# Minibinder mutations at a strand-and-loop site on glycine cleavage system H protein

The site on glycine cleavage system H protein posed a mixed chemical problem. Its strands and loops exposed phenylalanine and valine side chains among acidic residues, serines and a lysine, so a binder had to cover nonpolar surface without leaving polar groups buried and unpaired.

Target sequence: MALEYPEELKYLDSHEYLRVEGDTVVVGVTSYAVDQLGDIVFVSLPEEGDRINRGDSFGSIESVKAVEELYAPLSGTVLSVNTVAVEDPALIGSDPYGDGWLIKVRLADPADELGETMTAEEYRERVEG

Starting 68-residue minibinder: SAALKARHFRLANGFIAAVARQGDPEFAEELARIFDREINESDLSPREFKELFRELLRRFLERLAARQ

Structure prediction before any mutation:
Amino acid sequence: MALEYPEELKYLDSHEYLRVEGDTVVVGVTSYAVDQLGDIVFVSLPEEGDRINRGDSFGSIESVKAVEELYAPLSGTVLSVNTVAVEDPALIGSDPYGDGWLIKVRLADPADELGETMTAEEYRERVEG
Amino acid sequence: SAALKARHFRLANGFIAAVARQGDPEFAEELARIFDREINESDLSPREFKELFRELLRRFLERLAARQ
Repeated sequence: MALEYPEELKYLDSHEYLRVEGDTVVVGVTSYAVDQLGDIVFVSLPEEGDRINRGDSFGSIESVKAVEELYAPLSGTVLSVNTVAVEDPALIGSDPYGDGWLIKVRLADPADELGETMTAEEYRERVEG
Repeated sequence: SAALKARHFRLANGFIAAVARQGDPEFAEELARIFDREINESDLSPREFKELFRELLRRFLERLAARQ
């Protein structure tokens, strides 16, 4: 089965994606992560207003196969949390790049993300290569 | 509150269904009994529910590992 890696996104080794919208970033998990996790049954996320620091865990995602930490892509302030996904975690698995987003963050330093992320092609090579 | 209990049950039912899909209907039935009792008999906070949920998930992961 071919997994999708939208070209407009940036990707992390820990299998989070970033959708950059100015100084705001939408964070979720990739289709590869969803494929590896199986049925997602619980997610723990920060709260609106929380500070997150690049490289630190900002939450966790739990499936009937595994419990995995979610890692902050860059430092910033949480602007919003996807409460629909918190209340119905299966949404993360069914629509990871759309309605299954996790948090929105205002970046502390947008320039940092260019040196710390992968393109879709780099990510595909990393996880499939 | 009634809204909080509904949210607890919604998450519990998703987990129960996922366990059944993994081929463990016996544990899915046990989970249903445990969640029904704990949610109805206690006024579980979100933190208390999360701890119950994680403990039961750990038990399922152990069962799954034993089948391997």

All structures were computed, and the binding outcomes were predictions from those models rather than measurements. Each mutant was built from and compared with the baseline, the best design up to that point.

## R7N+G14L

Grafting R7N+G14L onto the starting design greatly loosened its predicted grip. In binder helix 1, R7 had rested against target E87, and G14 had grazed target V41. The mutant could not be placed reliably. Leucine may have crowded the space left by glycine, but neither mutation was tested alone.

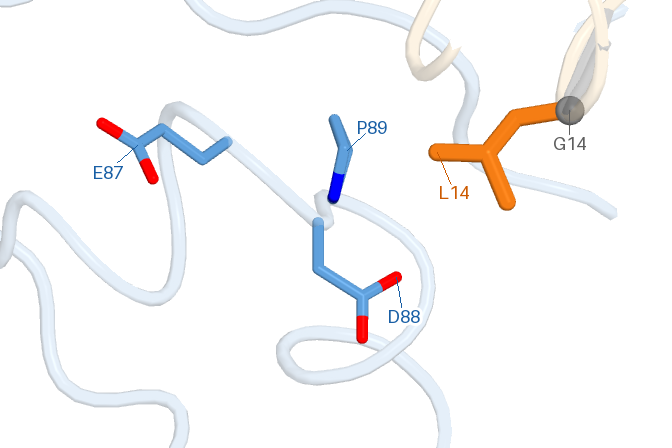
G14L overlaid on the baseline pose near target E87, D88 and P89, with the old side chain gray, the new one orange and target residues blue. Here and below, any dashes link polar atoms that lie close in one sampled model; the discussion ignores those that don't recur across predictions.

## V19F

V19F made for a much worse predicted binder. V19, in helix 1, had only brushed target V64, and the mutant had no dependable binding geometry. The position probably lacked room for an aromatic ring.

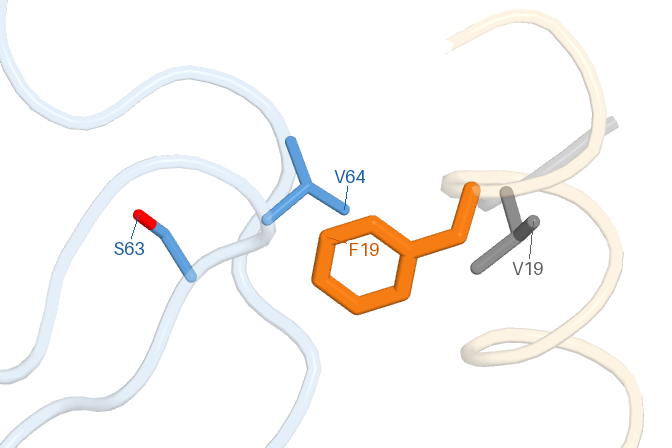
V19F beside target S63 and V64.

## K50F

Judged against the baseline, the K50F mutant's modeled hold was far looser. In binder helix 3, K50 had lain against target F42 and hydrogen-bonded to target S44. Phenylalanine cannot supply that bond, which may explain why no convincing complex emerged.

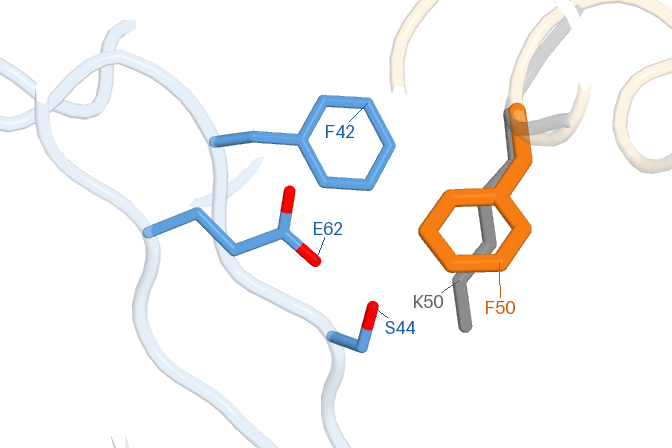
K50F overlaid on the baseline pose, with target F42, S44 and E62.

## F49I

Introducing F49I sharply decreased predicted affinity. F49, in helix 3, had contacted target F42, whereas the mutant's placement was uncertain. The shorter, branched isoleucine presumably could not replace a contact between two aromatic rings.

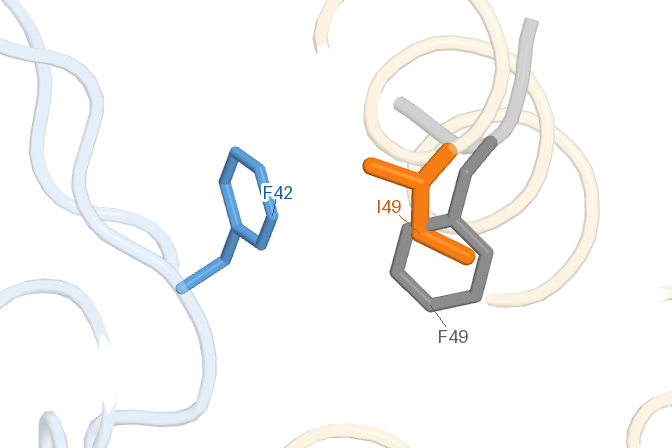
F49I beside target F42.

## A18V+L61F

Adding A18V+L61F to the baseline greatly loosened its computed grip. In helix 1, A18 had touched target D39, and V18 also reached target V41 and V64. In helix 3, L61 had met target K65, and F61 spread across target V64 through V67. However, binder F15 and Q22 both lost target V64, suggesting that the added bulk displaced existing packing.

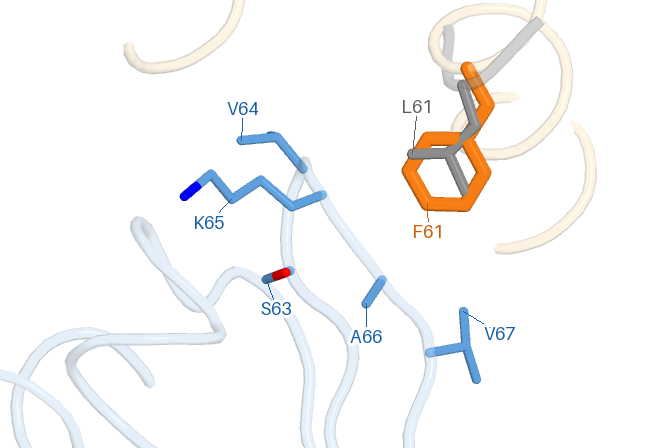
L61F with target residues S63 through V67.

## K50M

K50M made for a far worse binder in the prediction, with no reliable bound arrangement. Methionine resembles the lysine stem that had covered target F42 but lacks the amine that had bonded to target S44. As with K50F, the polar tip appeared to matter.

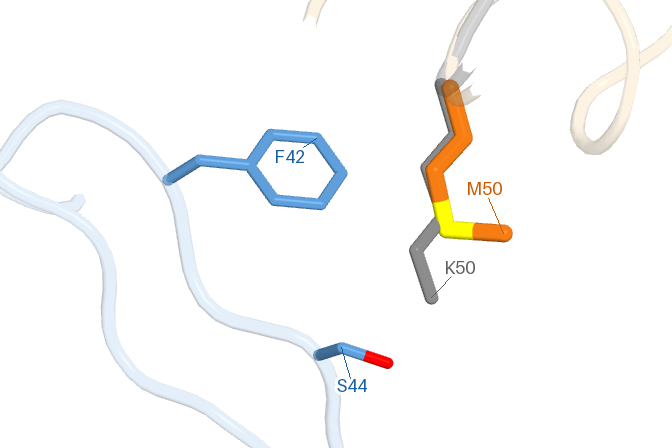
K50M beside target F42 and S44.

## R7S+L57H

The R7S+L57H mutant's predicted hold was firmer, and it became the baseline. S7 kept only a trace of the arginine's contact with target E87. In helix 3, L57 had leaned on target E62, whereas H57 hydrogen-bonded to that residue and to the backbone of target S63 and V64, while resting against V64. Binder A18 also gained target V64, and binder L64 gained target K65. The new bonds may have helped, but the two mutations' effects were not separated.

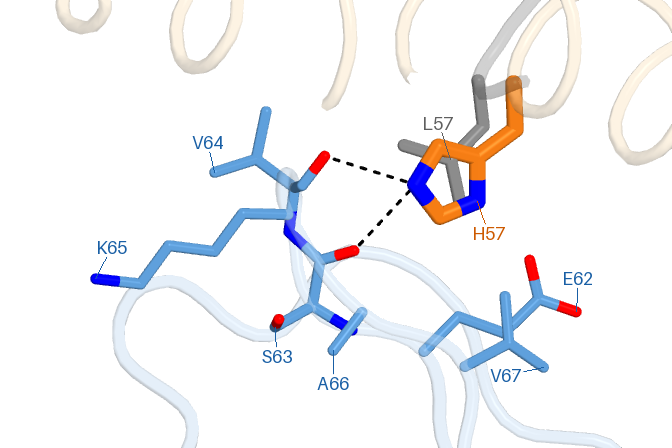
L57H with target residues E62 through V67.

## F15M+R54Y

Introducing F15M+R54Y greatly decreased computed affinity. In helix 1, F15 had sat against target V41, which M15 scarcely reached. In helix 3, Y54 contacted target F42 and E62 and hydrogen-bonded to target S60, but the arginine's salt bridge to E62 was gone. Thinner packing, the lost charge pair or both could have been responsible.

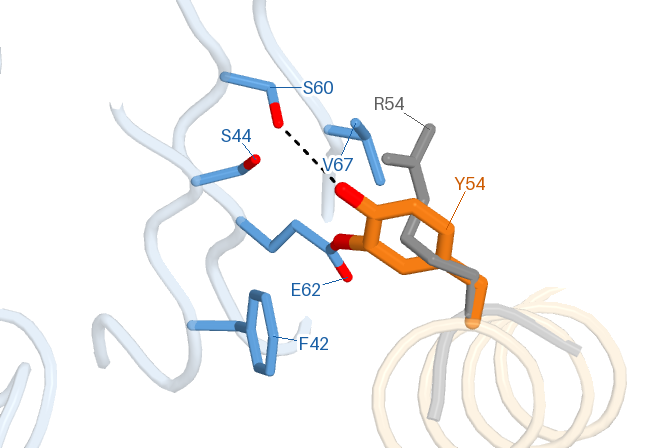
R54Y with target F42, S60 and E62 among the surrounding residues.

## H57L+L64R

Grafting H57L+L64R onto the baseline improved its predicted grip, and both mutations were carried forward. The restored L57 exchanged the histidine's hydrogen bonds for packing against target E62, so those bonds were evidently dispensable. Binder R64, in helix 3, lay against target K65 as leucine had. Binder R54 regained its bond to target S60, while binder A18 lost target V64. These contacts did not clearly explain the gain.

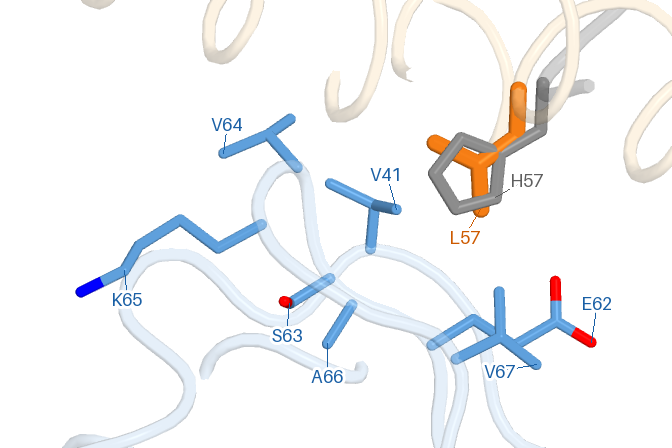
H57L with target V41 and E62 through V67.

## R21K+F60W

R21K+F60W made for an essentially unchanged predicted binder and was not retained. In helix 1, K21 preserved the arginine's salt bridge to target D39. In helix 3, W60 kept the phenylalanine's contact with target V64 and added a hydrogen bond to its backbone. Binder A18 gained target V64, but binder R54 lost its bond to target S60, so gains and losses may have canceled.

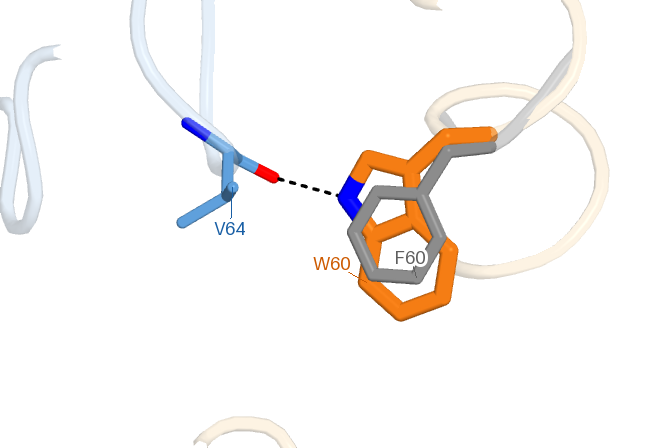
F60W beside target V64.

## F15M+K50Y

Relative to the baseline, the F15M+K50Y mutant's modeled hold was far looser. Binder F15 had covered target V41 and V64, and K50 had engaged target F42 and S44. No trustworthy complex was obtained for the mutant. Tyrosine's rigid ring may have held its hydroxyl poorly for S44, although F15M could also have caused the loss.

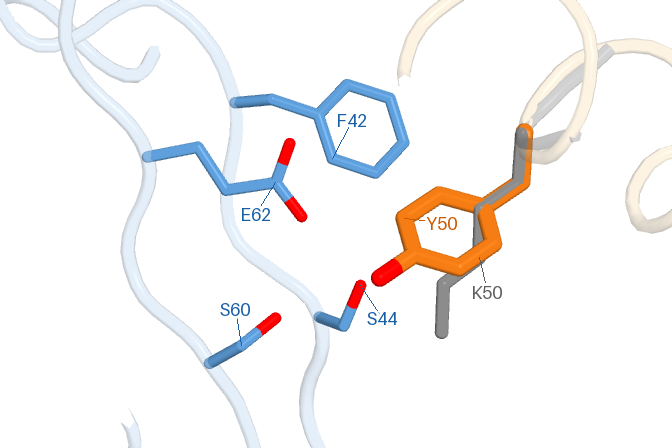
K50Y overlaid on the baseline pose, with target F42, S44, S60 and E62.

## K50E+R64L

Introducing K50E+R64L decreased predicted affinity. Like lysine, E50 contacted target F42 and hydrogen-bonded to target S44. Binder L64 lost the arginine's contact with target K65 and only skimmed target V64. A flexible, polar residue at position 50 may have limited the damage, with the remaining cost coming from negative charge near an acidic surface or from R64L.

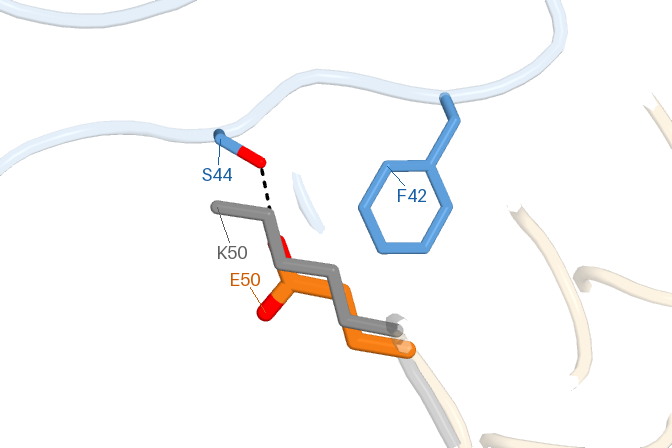
K50E beside target F42 and S44.

## L11F

Placing L11F on the baseline greatly loosened its expected grip. L11, in helix 1, had fitted against target F42 and P89. F11 kept both and added target E87, while binder A18 gained target V64. However, binder S7 lost a hydrogen bond it had by then formed with E87, and binder F49 lost F42. The larger ring apparently disturbed its neighbors.

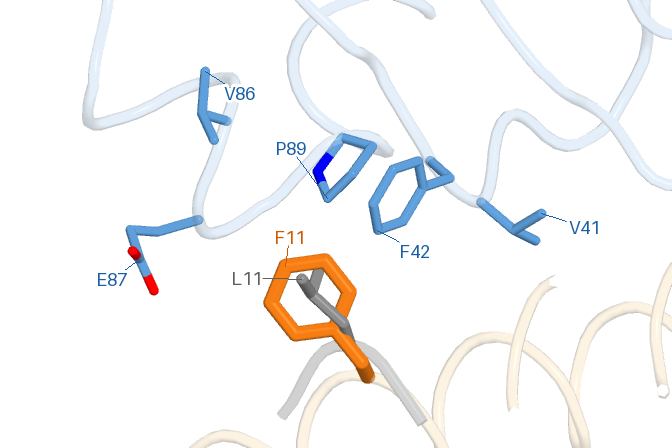
L11F with target V41, F42, V86, E87 and P89.

## R58E

R58E made for a better predicted binder and joined the baseline. Neither residue at this helix 3 position touched the target consistently. Elsewhere, binder R54 gained target V67, and binder F15 lost target V64. Glutamate one helical turn from R54 might have helped orient that arginine, but the contacts did not establish a cause.

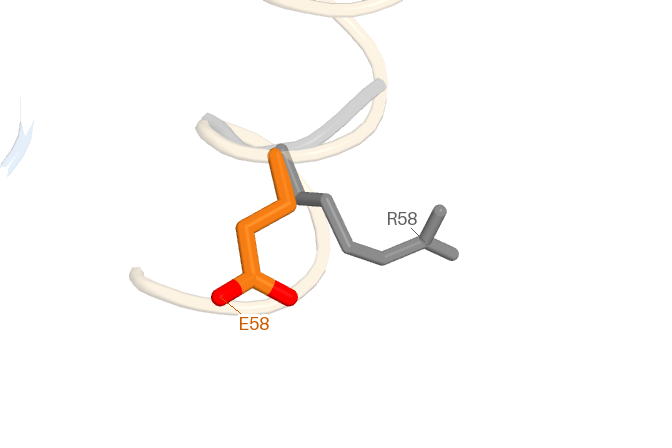
R58E, with no target residue close enough to be drawn.

## A18W+R54K

The A18W+R54K mutant's computed hold was much looser than the baseline's, and its position on the target was unresolved. Binder A18 had sat against target D39, while R54 had engaged target S60, E62 and V67. Tryptophan may have been too large, or lysine may have failed to reproduce arginine's reach and hydrogen bonding despite keeping its charge.

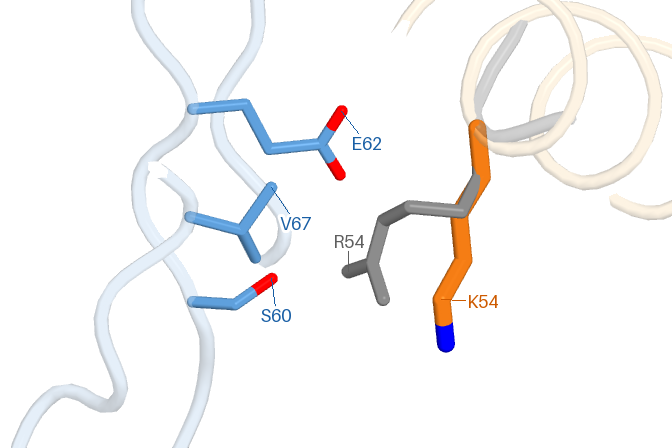
R54K overlaid on the baseline pose, with target S60, E62 and V67.

## S7R+L57K

Introducing S7R+L57K sharply decreased predicted affinity. Binder S7 had hydrogen-bonded to target E87, and L57 had rested on target E62. Although both mutations offered positive charge to acidic residues, no credible complex resulted. Burying lysine in place of leucine may have been costly, but the return of R7 could also have contributed.

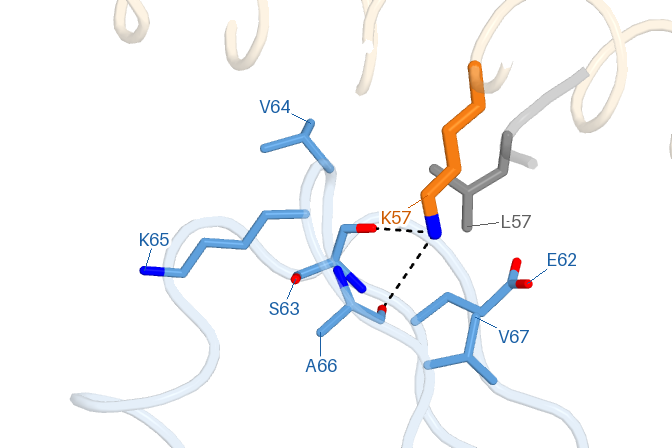
L57K with target residues E62 through V67.

## R7S+R58E+L64R and the preferences of the site

The best design overall carried R7S+R58E+L64R. It was predicted to bind far better than the starting design, and its interface was modeled with confidence.

Final sequence: SAALKASHFRLANGFIAAVARQGDPEFAEELARIFDREINESDLSPREFKELFRELLERFLERRAARQ

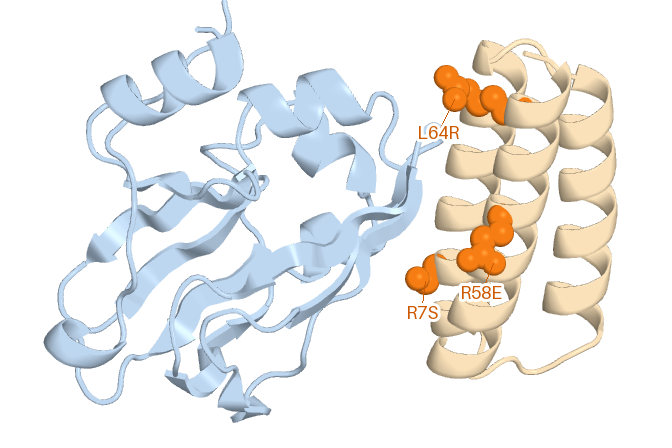
The final complex, with the target pale blue, the binder pale orange and the R7S, R58E and L64R side chains as orange spheres.

The predictions favored a closely fitted nonpolar core, with binder L11, F15, F49 and F53 covering target V41, F42 and P89. Leucine suited position 11, and an aromatic ring suited position 49. Alongside this core, binder L57 lay against target E62, and binder Q22, F60, L61 and R64 lined target V64 through A66.

Around the core, the predictions favored polar side chains matched to their partners: binder S7 and R10 with target E87, arginine or lysine at binder position 21 with target D39, and binder R54 with target S60 and E62. Binder position 50 fared best as lysine, whose stem covered target F42 while its tip bonded to target S44. Glutamate was preferred to arginine at binder position 58, outside the direct interface.

The predictions argued against nonpolar replacements for K50 and against added bulk at binder positions 11 and 19. Paired mutations cast less certain doubt on larger residues at 14, 18 and 61, on replacing F15 or R54, and on lysine at 57. Extra contacts did not by themselves improve predicted binding, particularly where existing ones were displaced.